User: The target is Cupin, from Oscillospiraceae bacterium. The binder is a 74-residue minibinder, and the starting design is the first template.

Target sequence: MEICEFGGEGYMPLTAYGGWRVAIINACERLQEENLRRMERHLGTDEVFILLEGEAALYTGAQKKRFPMELGKLYCVKCGEWHCISMKPGAKAAVVENDDVGKANTEYLYFASEG

Starting binder sequence: SKWRPFFVEREQLEDLIKEEIPDSGSIDLEEIEEDVEGVDNLLVLINDDGELVVFPGFDSYEAMKEKAKEFLAQ

Predicted structure:
Amino acid sequence: MEICEFGGEGYMPLTAYGGWRVAIINACERLQEENLRRMERHLGTDEVFILLEGEAALYTGAQKKRFPMELGKLYCVKCGEWHCISMKPGAKAAVVENDDVGKANTEYLYFASEG
Amino acid sequence: SKWRPFFVEREQLEDLIKEEIPDSGSIDLEEIEEDVEGVDNLLVLINDDGELVVFPGFDSYEAMKEKAKEFLAQ
């Protein structure tokens, strides 16, 4: 049995098998709502988000439609869908996606931050 | 929003952003330049809302033209 945890800031992949990986993403300065300045889309994977604690929101599409996250719900961002996440201090989420996600199969959309 | 394509060298990216985006000071140019480090030629699309997408790594101008067509046709 493998037991993983991550208490630092930002994204950390923790365990992987058979093509998928599971990471933890924690709140940090760049993920505060007023500091968001980039969306991404993955060309080879869906990306599942599960809120574990605190407050977070997902934004989807180029129009940045906002979905406040709720505990007990699973949020699947589909392959090719523009998205980003905002996380208030103390927020933590689990992330599941293909282990081969990276710069070679990810595109970025940049915008001016509010902060 | 209507997107406009620009075919630029990496060194022209900062000037393009400043010219085409009125409030470009809040765009994180440093992050973009890190993402495209080591790439000479870029396809940049900018829309009327001051947002941009950057596609690096093309082997030819024709490849960049095809990517621009795909994006604009979406």

Every structure here, and every verdict on binding, comes from a computed model of the interface rather than a measurement. First round: should I27F + I32F be considered a predicted downgrade from the template?

Model: Yes, a large predicted downgrade, so the template stays. In the template, the binder's Ile27, in a loop, touches the target's Phe111 and Ala112, while its Ile32, on helix 2, rests against the target's Tyr110. With both changed to Phe, the model no longer settles on a clear way of docking. Phe is bulkier than Ile, so crowding is a possible cause, but the pair can't be separated.

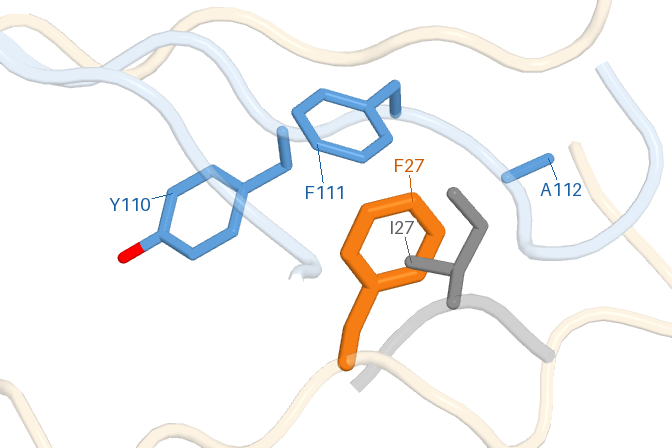
I27F in close-up, with the old side chain gray, the new one orange and the target's Tyr110, Phe111 and Ala112 blue. Dashes in these pictures mark polar contacts in a single prediction; a bond that most other predictions lack is treated as absent in the text.

User: Next is I32L + E51I. Is it a predicted gain or a loss for binding?

Model: Seemingly a loss, so neither edit is kept. The binder's Glu51, on strand 3, forms a salt bridge with the target's Lys64 and lies against its Phe111. Ile can't pair with that lysine, which may be part of the problem. Leu32 replaces the Ile beside the target's Tyr110, and it may share the blame. The predicted docking is again unclear.

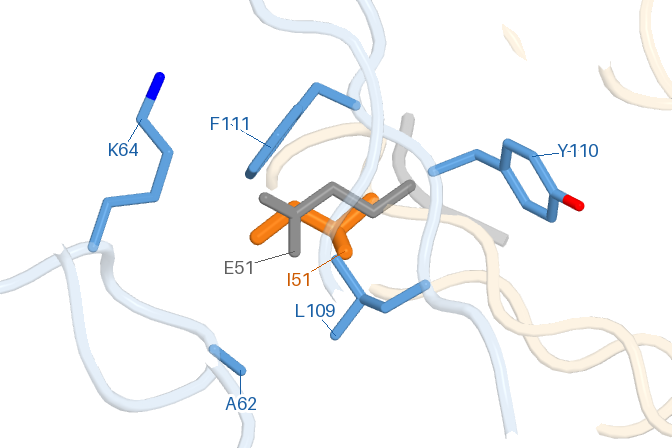
E51I in close-up, with the target's Ala62, Lys64, Leu109, Tyr110 and Phe111.

User: Does I27E + D49N give the binder better predicted affinity than the template has?

Model: Yes, much better predicted affinity, and both edits go into the new template. Glu27 gives up the Ile's contacts with the target's Phe111 and Ala112 and sits only loosely near its Arg37. Asn49, also in a loop, just reaches the target's Ala112. The larger change is a shift of the whole pose: the binder's Asp28 now hydrogen-bonds to the target's Ser113, Glu37 forms a salt bridge with its Lys103, and Val39 rests on that same lysine. An acid near Arg37 makes sense by charge, but the new pose may matter more.

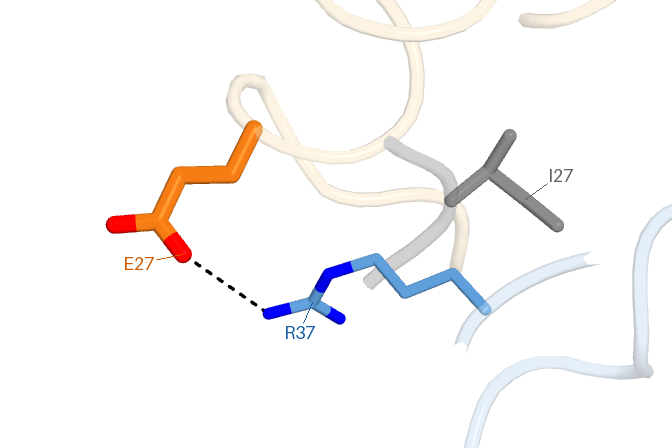
I27E in close-up, the old binder laid onto the new pose, with the target's Arg37.

User: True or false: D23T + D35M would outperform the template in predicted binding.

Model: False, it would underperform by a wide margin, and the template is unchanged. The binder's Asp35, on helix 2, forms a salt bridge with the target's Arg38, hydrogen-bonds to its Tyr110 and touches its Tyr108. Met carries no charge to offer Arg38, a likely reason for the drop. Asp23, in a loop, has only a faint contact with the target's Ser113, though its change to Thr can't be cleared of blame.

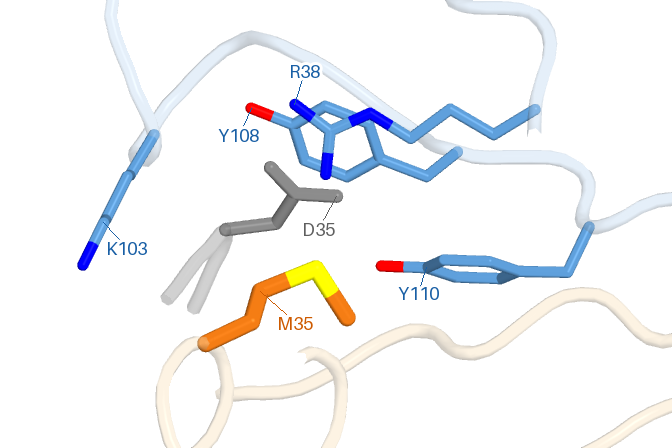
D35M in close-up, with the target's Arg38, Lys103, Tyr108 and Tyr110.

User: Should L52V + V54A be considered a predicted downgrade from the template?

Model: Yes, a large one, and neither edit is carried forward. Both residues sit on the binder's strand 3, where their backbones hydrogen-bond to the target's backbone, Leu52 at Tyr110 and Val54 at Tyr108. Both side chains also rest against the target's Tyr110. Val and Ala are each smaller than what they replace, so the pair probably covers that tyrosine less well.

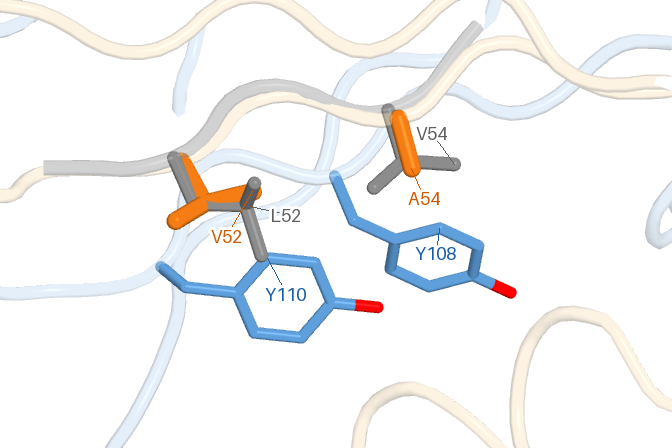
L52V and V54A in close-up, with the target's Tyr108 and Tyr110.

User: Is V39D + P56Q a predicted gain or a loss?

Model: Seemingly a loss, and a big one, so the template holds. Both positions are in loops. The binder's Val39 lies on the target's Lys103, and its Pro56 sits against the target's Ala104, Thr106 and Glu107. An acid facing Lys103 looks reasonable by charge, so the contacts don't explain a failure there. Swapping rigid Pro for flexible, polar Gln is the likelier culprit, though that is only an inference.

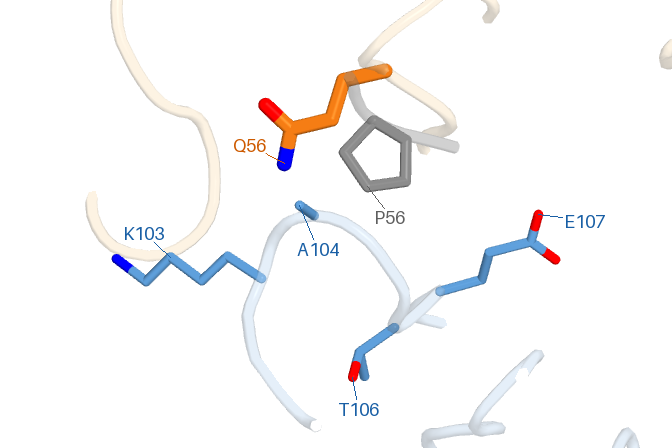
P56Q in close-up, with the target's Lys103, Ala104, Thr106 and Glu107.

User: Does V54W + K67M give better predicted affinity than the template has?

Model: No, far poorer predicted affinity, so both edits are dropped. Val54 is the strand 3 residue against the target's Tyr110, and Trp is much larger, perhaps too large for that spot. The binder's Lys67, on helix 3, forms a salt bridge with the target's Glu107, although the target's Arg41, of like charge, is close by. Met gives up that salt bridge. Either change could be responsible.

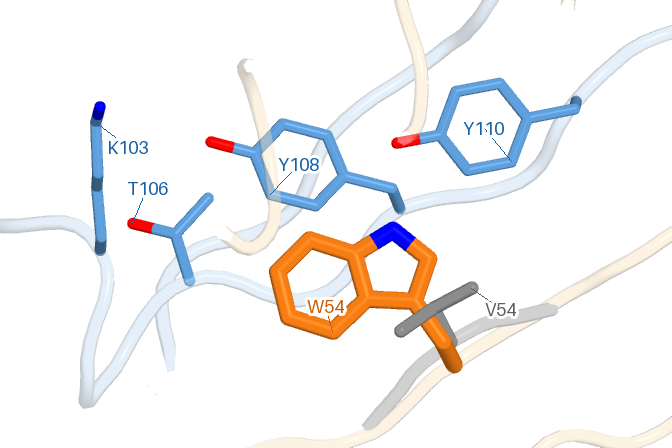
V54W in close-up, the variant laid onto the earlier design's pose, with the target's Lys103, Thr106, Tyr108 and Tyr110.

User: True or false: E31D + F55Y would outperform the template in predicted binding.

Model: False, it would do far worse, and the template stays put. The binder's Glu31, on helix 2, has a salt bridge with the target's Arg38 and touches its Arg37. Phe55, on strand 3, lies against the target's Glu107. Asp keeps the charge and Tyr keeps the ring, so these are small changes, and the contacts don't account for so large a drop.

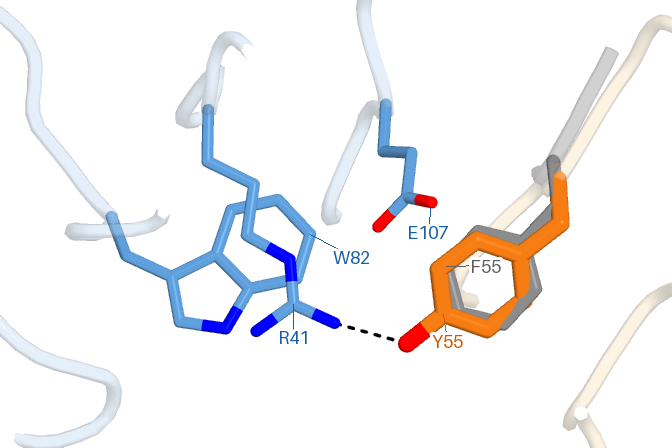
F55Y in close-up, with the target's Arg41, Trp82 and Glu107.

User: Should D28V + L52M be considered a predicted downgrade?

Model: No, essentially a lateral move, and the template is kept as it was. The binder's Asp28, in a loop, loses its salt bridge with the target's Arg37 and its hydrogen bond to Ser113. Val28 turns up against the target's Tyr110 instead, and that nonpolar contact may offset the loss. Met52 keeps both the backbone pairing and the side-chain contact that Leu52 had with Tyr110.

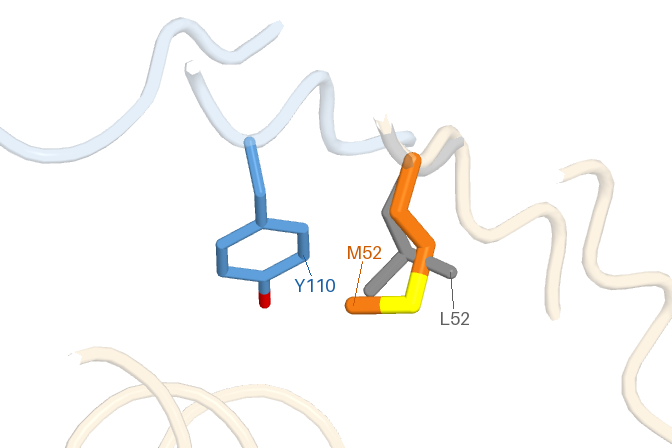
L52M in close-up, with the target's Tyr110.

User: Is I32L + P56A a predicted gain or a loss?

Model: Seemingly a heavy loss, so nothing changes in the template. Ile32 faces the target's Tyr110, and Pro56 touches Ala104, Thr106 and Glu107. Leu is as greasy as Ile but shaped differently, while Ala is smaller than Pro and lacks its rigid ring. Either could loosen the fit, and this round can't say which does.

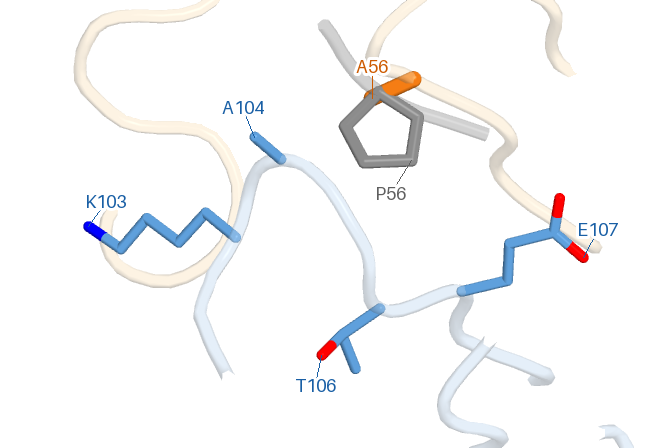
P56A in close-up, with the target's Lys103, Ala104, Thr106 and Glu107.

User: Does E27H + E51D give better predicted affinity than the template has?

Model: Yes, better predicted affinity, and both edits join the template. Glu27 had only a loose contact with the target's Arg37, whereas His27 lies against Tyr110, Phe111 and Ala112. Its aromatic ring probably suits those two aromatic neighbors. The side chain of Asp51 hydrogen-bonds to the target's backbone at Ala112 and touches Phe111. The binder's Asp28 loses its links to Arg37 and Ser113, yet the pair still comes out ahead.

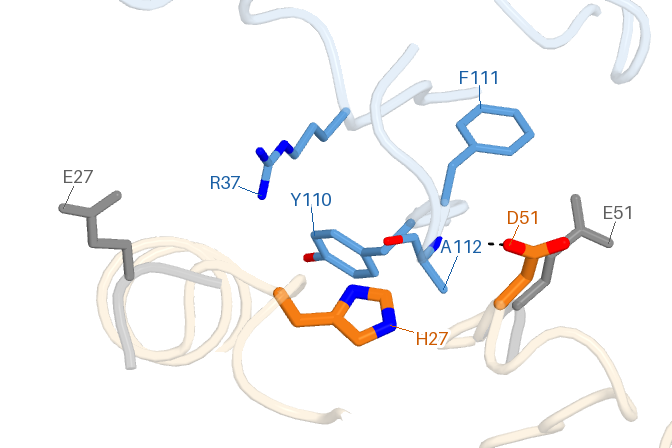
E27H and E51D in close-up, with the target's Arg37, Tyr110, Phe111 and Ala112.

User: True or false: N49H + F55R would outperform the template in predicted binding.

Model: False, it would underperform, and the template remains. His49 makes the same faint contact with the target's Ala112 that Asn49 did. Phe55 touches the target's Trp82 and Glu107; Arg55 keeps Glu107 but trades Trp82 for Leu43. Losing an aromatic partner for Trp82 may cost more than a charge near Glu107 returns. Nearby, the binder's Pro56 also lets go of Ala104 and Thr106.

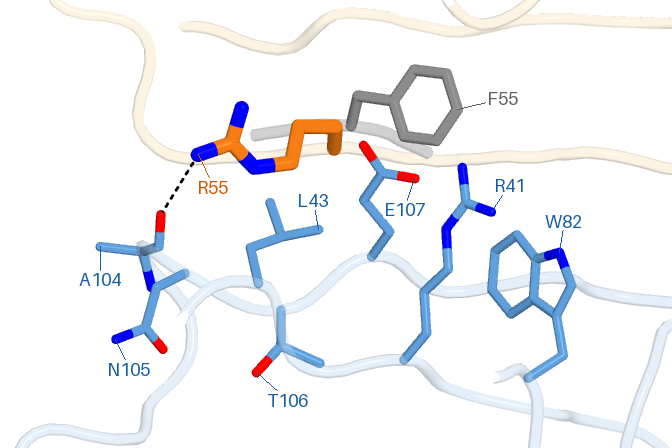
F55R in close-up, with the target's Arg41, Leu43, Trp82, Ala104, Asn105, Thr106 and Glu107.

User: Should E34A + E37I be considered a predicted downgrade?

Model: Yes, a downgrade, so both glutamates stay. The binder's Glu34, on helix 2, hydrogen-bonds to the target's Lys103 through its backbone, and Ala34 keeps that bond. Glu37, in a loop, forms a salt bridge with the same lysine, while Ile37 merely rests on it. The lost charge pairing is the likelier reason, though the two edits came together.

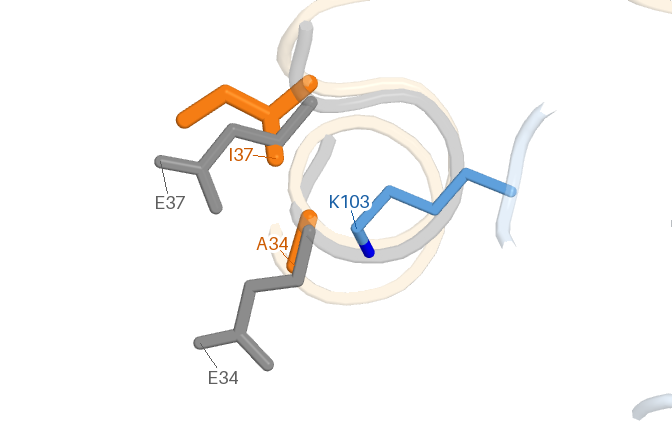
E34A and E37I in close-up, with the target's Lys103.

User: Is P56F + K67M a predicted gain or a loss?

Model: Seemingly a loss, and a severe one; the template is untouched. Pro56 gives way to a much larger ring where the binder meets the target's Ala104, Thr106 and Glu107. Met67 again removes the salt bridge with Glu107. Crowding at 56 and the missing charge at 67 are both plausible causes, and they can't be told apart here.

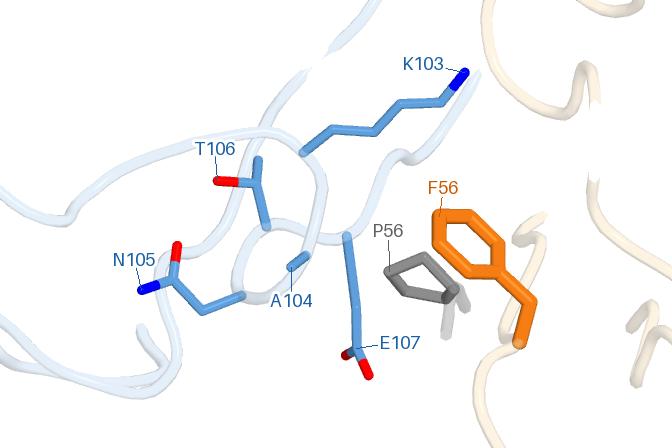
P56F in close-up, with the target's Lys103, Ala104, Asn105, Thr106 and Glu107.

User: Does D35E + D51M give better predicted affinity than the template has?

Model: No, far poorer predicted affinity, so both aspartates stay. Glu35 still touches the target's Tyr108 but loses the salt bridge with Arg38 and the hydrogen bond to Tyr110. Met51 reaches Ala62, Lys64, Leu109 and Phe111, yet it can't replace the acid's hydrogen bond to the backbone of Ala112. The pose shifts too, and the binder's Glu34, Glu37 and Val39 all lose their hold on Lys103. Extra greasy contact at 51 apparently doesn't make up for all that.

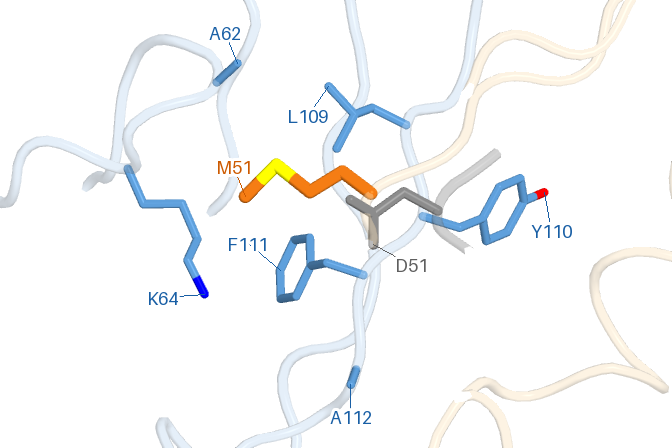
D51M in close-up, with the target's Ala62, Lys64, Leu109, Tyr110, Phe111 and Ala112.

User: True or false: L52I + Q74E would outperform the template in predicted binding.

Model: True, it would outperform it, and both edits enter the template. The contacts don't show why. Ile52 keeps the backbone pairing with the target's Tyr110 and the side-chain contact with it, just as Leu52 did. Position 74, in a loop at the binder's end, has no steady contact with the target before or after.

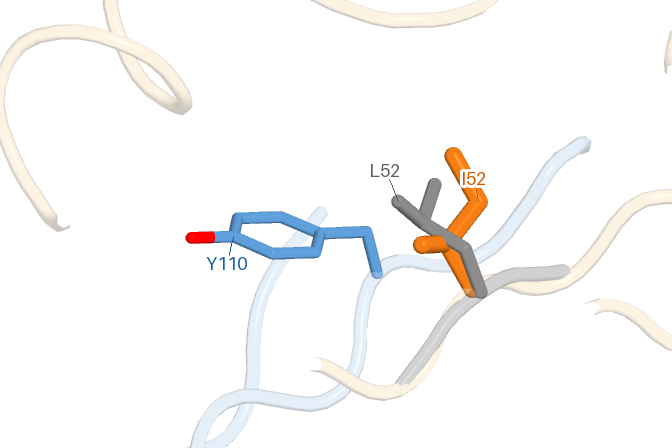
L52I in close-up, with the target's Tyr110.

User: Should S26A + E31Q be considered a predicted downgrade?

Model: No, about level, so the template isn't replaced. Ala26, in a loop, sits more firmly against the target's Ala112 than Ser26 did, and its backbone hydrogen-bonds to Ser113. Gln31 still touches Arg38 but, being uncharged, loses the salt bridge. The gain at one position may cancel the loss at the other.

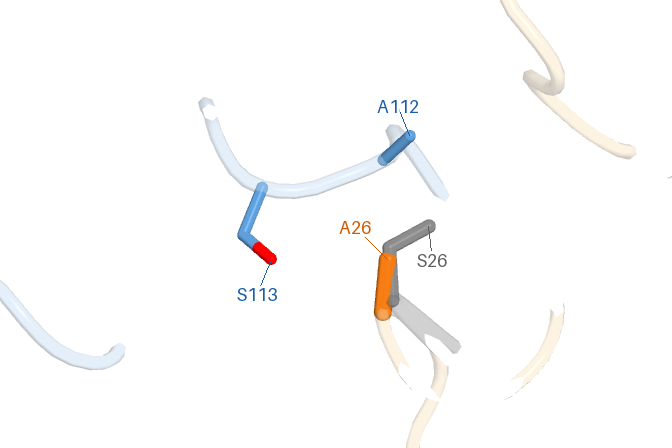
S26A in close-up, as paired with E31Q, with the target's Ala112 and Ser113.

User: Is S26A + D51P a predicted gain or a loss?

Model: Seemingly a loss, and the template stands. Ala26 makes the same new contacts with the target's Ala112 and Ser113 as in the previous round. Pro51, however, drops the contact with Phe111 and the hydrogen bond to Ala112's backbone, leaving only faint touches on Leu109 and Tyr110. Pro has no acid group to make that bond, which probably outweighs any help from Ala26.

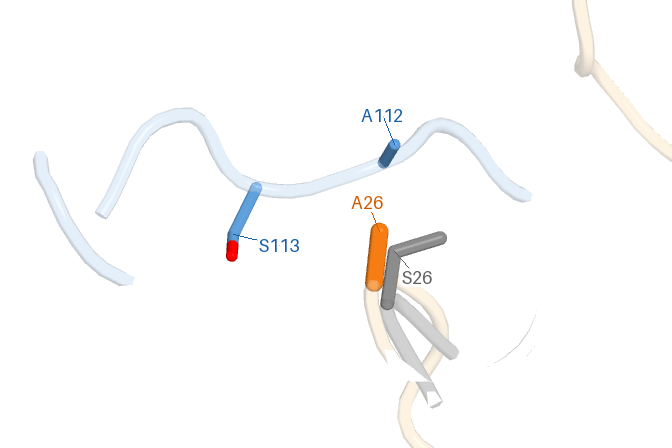
S26A in close-up, as paired with D51P, with the target's Ala112 and Ser113.

User: Does E37Q + P56V give better predicted affinity than the template has?

Model: No, far poorer predicted affinity, and neither edit is kept. Gln37 has no charge to pair with the target's Lys103 and makes no steady contact. Val56 also comes away from the target, where Pro56 had touched Ala104 and Thr106. Around them, the binder's Glu34 and Val39 lose Lys103 as well. The missing charge and the missing proline are both reasonable suspects.

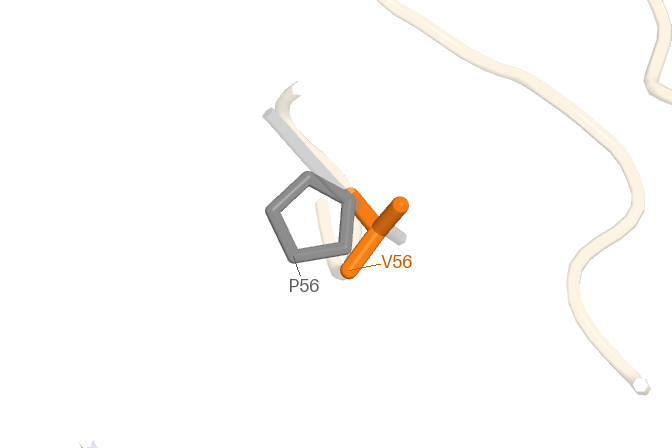
P56V in close-up, the old binder laid onto the new pose, with no target residue close enough to be drawn.

User: Which design is best overall, then?

Model: The template set by L52I + Q74E, which is predicted to bind far better than the starting design. Relative to that start it carries I27H, D49N, E51D, L52I and Q74E.

Best binder sequence: SKWRPFFVEREQLEDLIKEEIPDSGSHDLEEIEEDVEGVDNLLVLINDNGDIVVFPGFDSYEAMKEKAKEFLAE

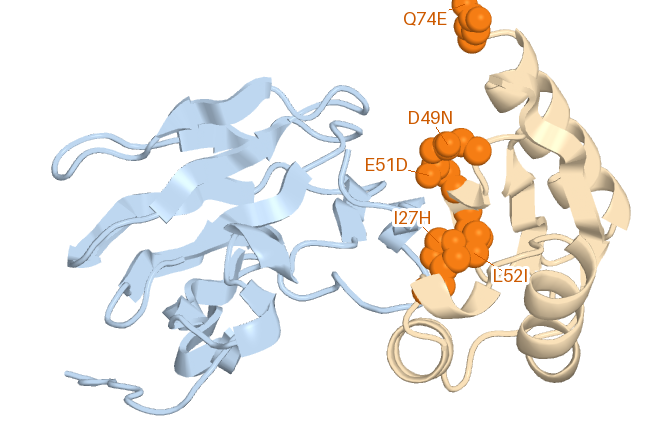
The whole final complex, target pale blue and binder pale orange, with the side chains that differ from the start shown as orange spheres.

User: What does this target want from a binder?

Model: The predictions favor a strand that pairs with the target's edge at Tyr108 and Tyr110, with mid-sized greasy side chains against Tyr110: Ile at 52 and Val at 54. Ile is also favored at 32, since both Phe and Leu appear only in losing pairs.

Around that core, they favor acids facing the target's basic residues: Asp35 for Arg38 and Glu37 for Lys103. Glu31 also pairs with Arg38, but Gln31 came out level alongside S26A, so that charge may matter less. Lys67 suits the target's Glu107. At 51, a short acid that can bond to Ala112's backbone is favored over Ile, Met or Pro. At 27, His beside Tyr110 and Phe111 looks best, and at 55, Phe.

Pro56 is best left alone, as Gln, Ala, Phe and Val all sit in heavily losing pairs. Also best avoided are oversized or shrunken side chains on the strand and uncharged replacements at 35, 37 and 67. Most of these edits were tried in pairs, so the blame at any single position remains tentative.